# Sixteen variants aside, what does this helical surface want?

Target, a 21 kDa protein-like sequence from Typha: MEVQTTTLLVLLFFGSISCNAARVYDSKKATTNANDDFITLSCQNTTYPRTCVASLSGFSSTIRSSLLELSRAAVSVTLTAAVDTSALVNRLSTKGALTPQEAAAVEDCVAMVGNSVKELEKSLDAMEGLRRSWEAVAVENVQTWVSAALTDENTCMGGFEGGDVDGVVKRVVRRHVVGLAQLTSNALALLAGLSNSSP

Starting binder, a nanobody of 121 residues: QVQLQESGGGLVQAGGSLRLSCAASGRTDYIHRIGWFRQAPGTEREFVAAIRWNSGTTYYADSVKGRFTISIDKAKNTVYLQMNSLKPEDTAVYYCAAKSISSPSFTYDYWGQGTQVTVSS

This is the structural model for those sequences.
Amino acid sequence: MEVQTTTLLVLLFFGSISCNAARVYDSKKATTNANDDFITLSCQNTTYPRTCVASLSGFSSTIRSSLLELSRAAVSVTLTAAVDTSALVNRLSTKGALTPQEAAAVEDCVAMVGNSVKELEKSLDAMEGLRRSWEAVAVENVQTWVSAALTDENTCMGGFEGGDVDGVVKRVVRRHVVGLAQLTSNALALLAGLSNSSP
Amino acid sequence: QVQLQESGGGLVQAGGSLRLSCAASGRTDYIHRIGWFRQAPGTEREFVAAIRWNSGTTYYADSVKGRFTISIDKAKNTVYLQMNSLKPEDTAVYYCAAKSISSPSFTYDYWGQGTQVTVSS
Repeated sequence: MEVQTTTLLVLLFFGSISCNAARVYDSKKATTNANDDFITLSCQNTTYPRTCVASLSGFSSTIRSSLLELSRAAVSVTLTAAVDTSALVNRLSTKGALTPQEAAAVEDCVAMVGNSVKELEKSLDAMEGLRRSWEAVAVENVQTWVSAALTDENTCMGGFEGGDVDGVVKRVVRRHVVGLAQLTSNALALLAGLSNSSP
Repeated sequence: QVQLQESGGGLVQAGGSLRLSCAASGRTDYIHRIGWFRQAPGTEREFVAAIRWNSGTTYYADSVKGRFTISIDKAKNTVYLQMNSLKPEDTAVYYCAAKSISSPSFTYDYWGQGTQVTVSS
């Protein structure tokens, strides 16, 4: 079985045979190896490096070796997760099958994730402007907005820390919001690199 | 996934008007912007106008400012390009395109098939 299961077995047992199978798949990915290396190296500076690589590796040919494009991609995938999370919490808020404590916590998350979406949209718009004309103030504004988005996401998660909301609703909401917060944190770390490396 | 369908192209005399429509379907909650582009034979595709899906903010190429108006009806998921005072140099295939929030490069990733606009003198 050439591809599906051999990754684990090949890593455990093979040298030269792994090279032959890797050579076939490496030729399909050889043109993107330098771009993948840039993403991996840049993601080392984030709090969640594996999440960072996983979220961005599909865009390696678009990002190439541009920290600006990497950071824009990170904001983009984060905004996508925020939109999906907002849709989730809005559906939960409107379905009407919540305890009063759950309804209060979900409603807080509707507001907080909604704010996160707004901050991330502004960030993406401002980053398009940086492609045309570098402005340190625009970079600072983006960093501020993404930081505010992270704060709002953390506030949403904080609303579920009481035991009176334990249950399936809490688990579903926290899974999505924790994932969103990790993406937001990684984006913020990458954005910090823009201040360090650009005029 | 966003799908786009243009309509409204045709033949018109110089000085005339046409209205193009761009109907969006699929994950329209991911749309950040809808833009119109055009391409004449032997040329590169050029930007014409764009509108932000949520805010309604508009952008125009200098060559069409004052003559073209872009608008949106979000209830119908449709963007319109009203083209007035048409000139022979406006002759092209017009494409609508969507810039998705999910695009890492923040570029137009989704394109319609195009609609022909021909302005005769």

The site is mostly helical. One stretch of the target presents S76, L79, T80, V83 and D84, and another carries the acidic row E121, D125 and E128, flanked by L124 and R131. Numbering is sequential along each chain and follows no antibody scheme.

All structures and outcomes here are computed, and no affinity is measured. Each variant is built on the current lead and compared with it.

## CDR3 and CDR1 across the helices

The first variant combines I101L and P104R in the binder's CDR3. I101 rests against target L79 and V83, with a backbone hydrogen bond to S76, while P104 lies against F59. The predicted outcome is a large loss of affinity. The model finds no reliable pose, so either the reshaped hydrophobe or the replaced proline could be responsible.

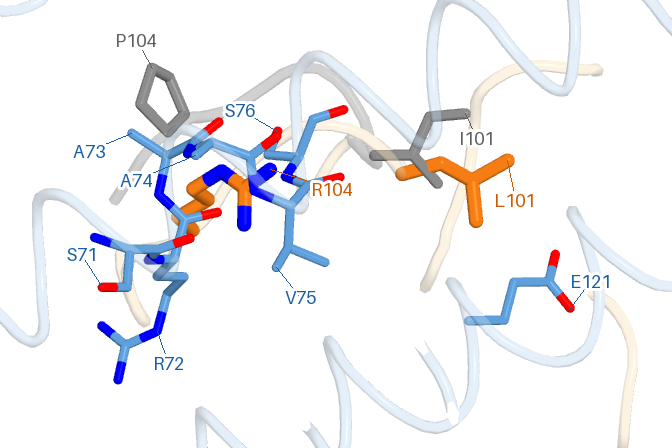
I101L and P104R overlaid on the earlier pose near target R72, S76 and E121, with old side chains gray, new ones orange and target residues blue. Here and below, any dashes link polar atoms that lie close in one sampled model; the text follows the consensus of the predictions, so the two can differ.

Next come R27Y and I101D. Binder R27 forms a salt bridge with target D84, and I101 covers L79 and V83. The pair severely compromises predicted affinity. Again the docking is uncertain. Losing a charge pair and placing a carboxylate on a nonpolar patch are both plausible costs.

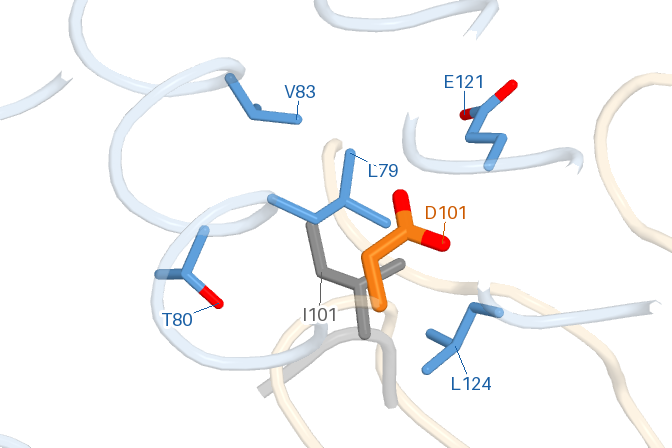
I101D overlaid on the earlier pose near target L79, T80 and V83.

H32F replaces a CDR1 histidine that hydrogen bonds to target D125. This variant is predicted to far outperform the starting design, and it becomes the current lead. F32 now packs against D125. Acidic side chains have carbon stems, and covering that surface with a nonpolar ring may be worth more than the hydrogen bond.

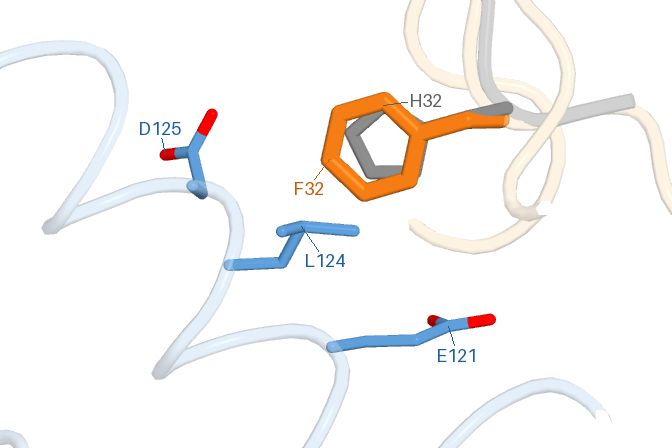
H32F beside target E121, L124 and D125.

S102L enlarges a CDR3 serine that only grazes target T80. Carrying it, the binder is expected to bind about as well as the current lead, which stays. L102 settles against T80, but the R27 bridge to D84 and the I101 contact with V83 disappear, perhaps cancelling the benefit.

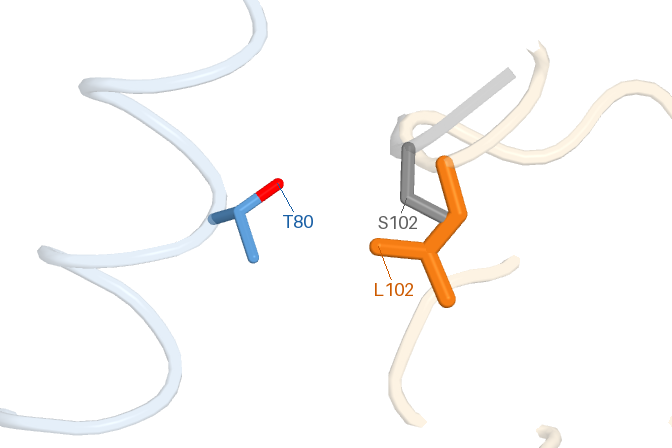
S102L next to target T80.

## The charges around D84, D125 and E128

D29R and R52K arrive together. Binder D29 sits close to the like-charged target D84, while R52 lies against D125 and forms a salt bridge with it. The model suggests that the pair enhances recognition, and both swaps join the current lead.

R29 bridges to D84, as R27 lets go, and lies across V83 and A87, though it comes near the target's positive R91. K52 keeps the D125 contacts. Binder N54 and S55 gain backbone hydrogen bonds to E121, while P104 loses its contacts with F59 and R72. Turning repulsion into attraction at position 29 is the likeliest explanation, although that swap is not tested alone.

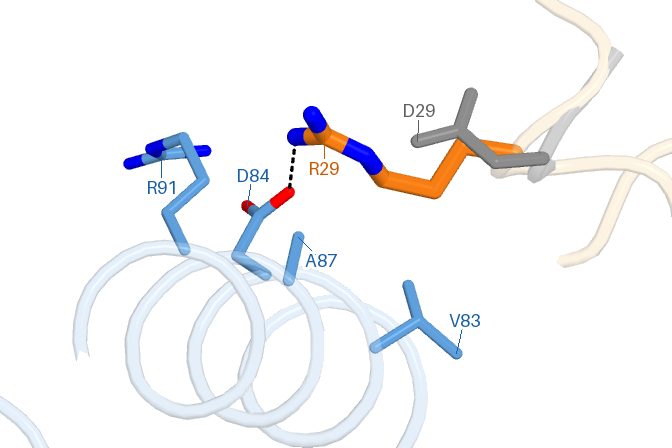
D29R among target V83, D84, A87 and R91.

R29K and R33L change two CDR1 arginines, which pair with target D84 and E128 respectively. The prediction is a steep drop in affinity. K29 retains the bridge and the V83 contact but misses A87, and L33 finds no stable partner. The lost E128 charge pair is the main suspect, though the lysine may contribute.

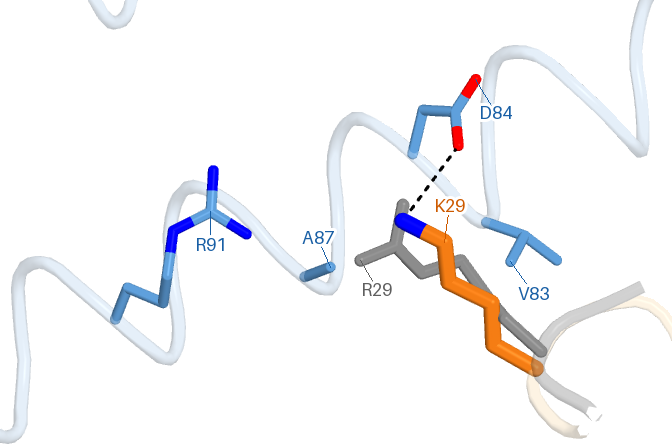
R29K near target V83, D84, A87 and R91.

## Aromatics in the binding loops

Y30F is paired with F106I. Binder Y30 covers target T80, V83 and D84 and hydrogen bonds to D84, while F106 leans on R131 in the current lead. These swaps sharply reduce predicted affinity. F30 keeps the packing without the hydrogen bond, and I106 makes no lasting contact. The binder's R29 also slips off A87, and I101 off V83. Either swap could explain the loss.

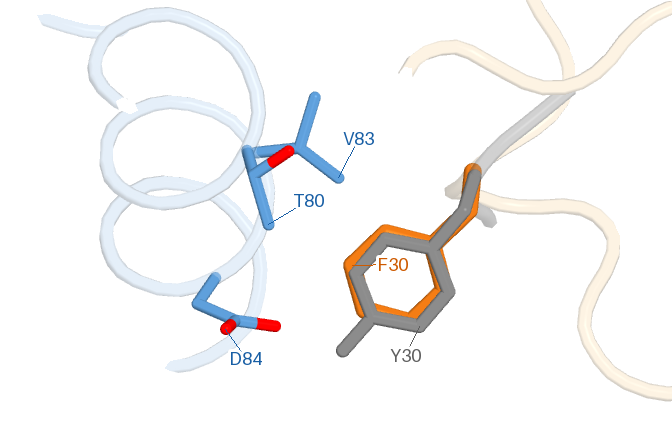
Y30F against target T80, V83 and D84.

W53R and F106Q replace a tryptophan that brushes target E121 and the ring resting on R131. This variant roughly matches the current lead in predicted binding and is not kept. R53 still only brushes E121, and Q106 just reaches E128. The ring at 106 seems dispensable here, which shifts suspicion in the previous variant toward the loss of Y30's hydroxyl.

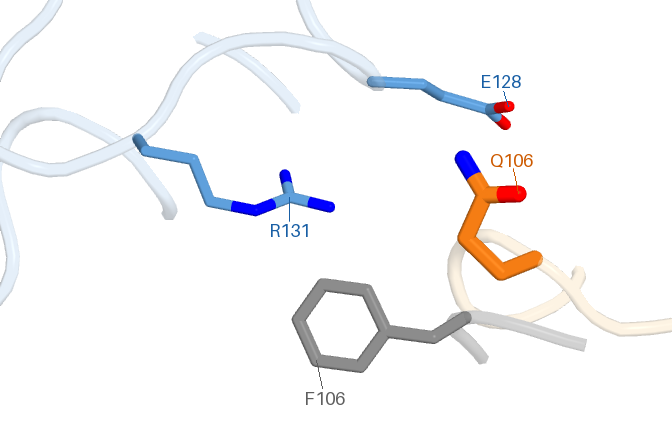
F106Q near target E128 and R131.

Y30K and F32W alter both of these CDR1 rings. Y30 holds the patch around target D84, and F32 by now spans E121, L124 and D125. With both swaps, the modelled interaction is far weaker, and no dependable pose emerges. Lysine may be a poor substitute for a flat ring, or tryptophan may be too bulky for its slot.

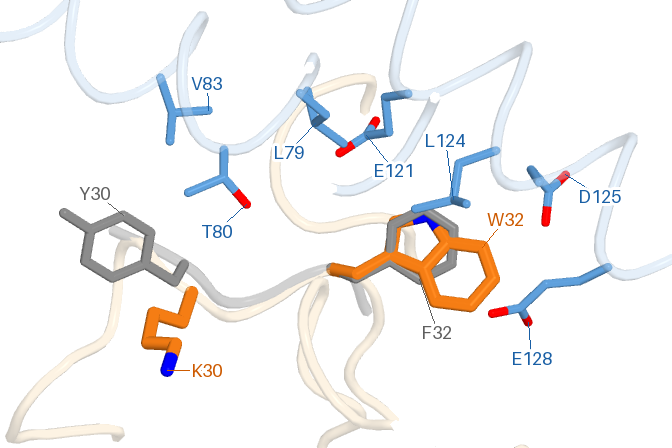
F32W and Y30K overlaid on the earlier pose near target T80, V83, L124 and D125.

## CDR2, CDR3 and the acidic row

N54P and S55Y change two CDR2 residues that hydrogen bond to target E121 through both backbone and side chain, with N54 also touching V117. The model suggests that they greatly hinder recognition. Neither new residue holds a steady contact, and binder K52 moves from D125 to E121. Proline has no backbone NH to donate and tyrosine needs more room than serine, so either could dislodge the loop.

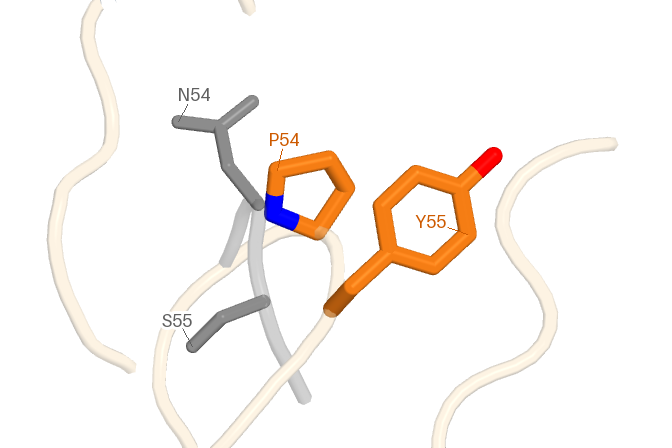
N54P and S55Y, with the old binder overlaid on the new pose and no target residue close enough to draw.

R33K keeps the positive charge on a binder residue that bridges to target E128. The predicted result is a loss of affinity. K33 pairs with D125 instead, which K52 already serves. Leaving E128 with one fewer partner may be the cost.

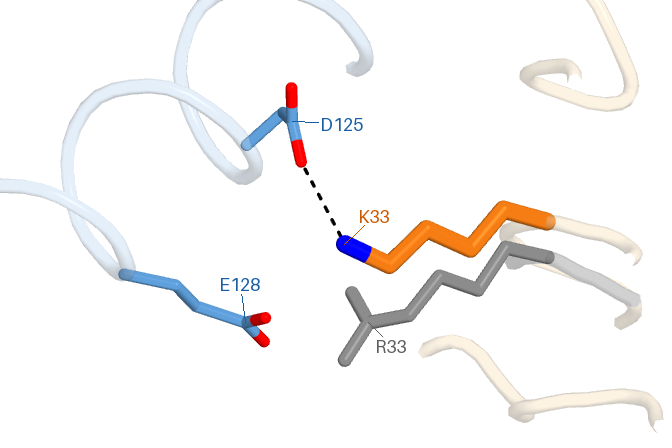
R33K with target D125 and E128.

S105Q lengthens a CDR3 serine at the fringe of target R131. The swap leaves predicted affinity about the same, and the current lead stands. Q105 also makes only glancing contact with R131, so the extra length apparently buys nothing.

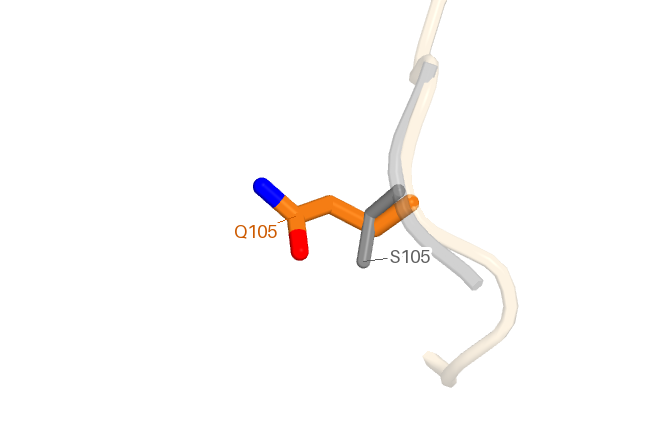
S105Q, with no target residue close enough to draw.

R33K returns, this time with F106Y. In the current lead, R33 bridges to target E128 and F106 rests on R131. This variant is predicted to bind better and takes over as the current lead.

K33 now keeps the E128 bridge, and Y106 stays on R131. Packing also grows between binder F32 and target E128, K52 and E121, and S55 and K118. Since R33K alone is unfavorable, the tyrosine probably makes the difference, perhaps by supporting an arrangement in which lysine reaches E128. The contacts do not show how, and F106Y is not tested alone.

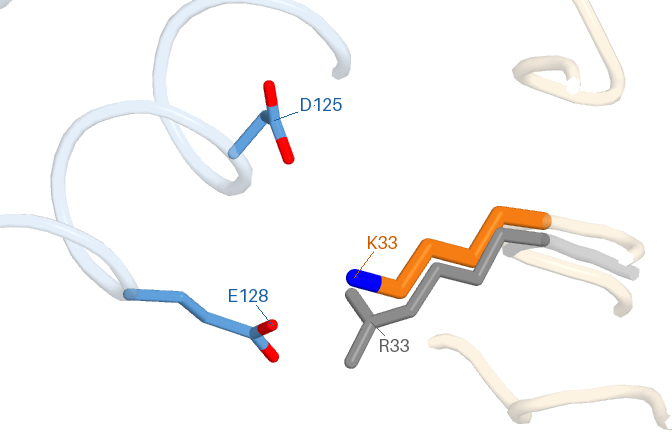
R33K, from the variant that also carries F106Y, with target D125 and E128.

K52R is combined with S100P. Binder K52 lies along target E121 and D125 and bridges to D125, while S100 has no regular contact. The resulting interaction is computed to be about as strong as the current lead's, so neither swap is kept. R52 preserves the bridge and adds contact with K122, P100 stays off the target, and S105 loses a backbone hydrogen bond to R131. Either positive residue seems to serve at 52, which fits D29R driving the earlier gain.

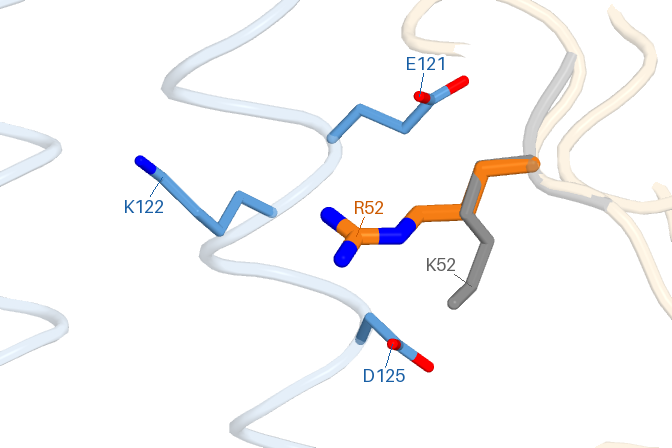
K52R beside target E121, K122 and D125.

## The nonpolar patch and the E121 edge

W53L comes with I101K. Binder W53 skims target E121, whereas I101 sits on S76, L79 and V83. The model suggests that the pair badly impairs recognition, and it cannot place the binder with confidence. Position 53 has already tolerated arginine, so a charge on the nonpolar patch is the likelier cause.

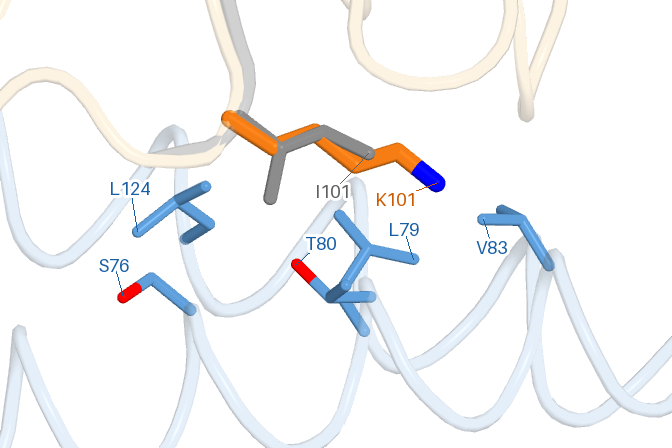
I101K overlaid on the earlier pose near target S76, L79, V83 and L124.

N54A trims a CDR2 side chain that touches target V117 and hydrogen bonds to E121. Predicted affinity is essentially unchanged, and the current lead remains. A54 gives up the side-chain contacts but keeps the backbone hydrogen bond to E121. That bond, which proline cannot donate, may be what matters at this position.

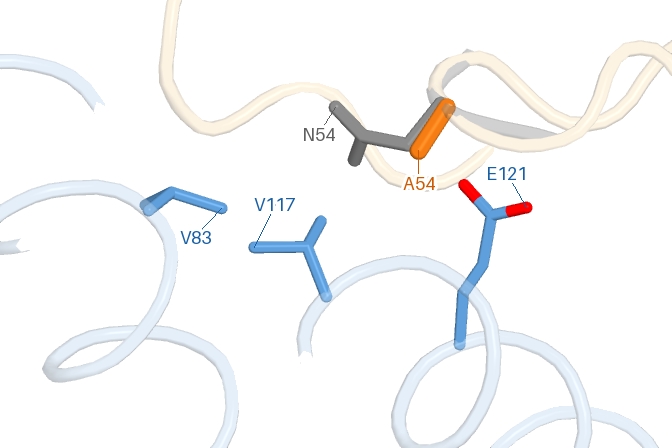
N54A near target V117 and E121.

## What this target wants

The best design carries D29R, H32F, R33K, R52K and F106Y. It is predicted to bind far better than the start, with a confidently modelled interface.

Its sequence: QVQLQESGGGLVQAGGSLRLSCAASGRTRYIFKIGWFRQAPGTEREFVAAIKWNSGTTYYADSVKGRFTISIDKAKNTVYLQMNSLKPEDTAVYYCAAKSISSPSYTYDYWGQGTQVTVSS

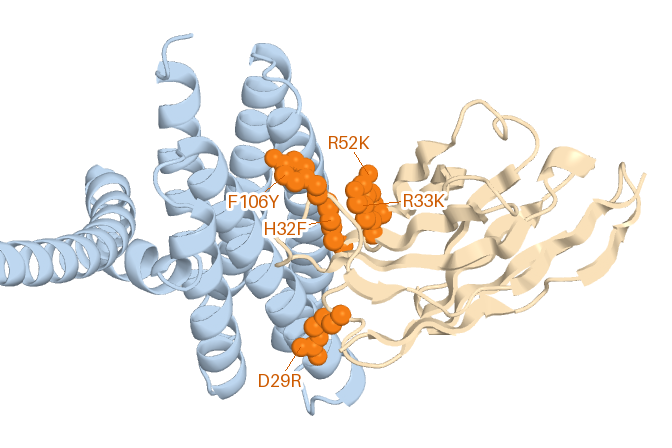
The final complex, with the target pale blue, the binder pale orange and the side chains that differ from the start as orange spheres.

The predictions favor positive binder residues facing the target's acids: arginine at 29 for D84, lysine or arginine at 52 for D125, and positive charges at 33 and 99 for E128. At 33, lysine is favored only alongside Y106, which rests on R131.

They also favor well-fitted packing. Phenylalanine at 32, lying over target E121, L124, D125 and E128, gives the clearest gain from a single swap. Y30 supplies both a ring and a hydrogen bond at D84, and I101 covers L79 and V83. Every variant that changes 30 or 101 fares far worse, though each includes a second swap. In CDR2, small residues at 54 and 55 with their backbones available to E121 appear to suit the site, while the substitutions tolerated at 53, 100, 102 and 105 offer no predicted gain.

The predictions argue against an acid facing D84, a charge at 101, an uncharged residue at 33, and proline with a bulky neighbor at 54 and 55.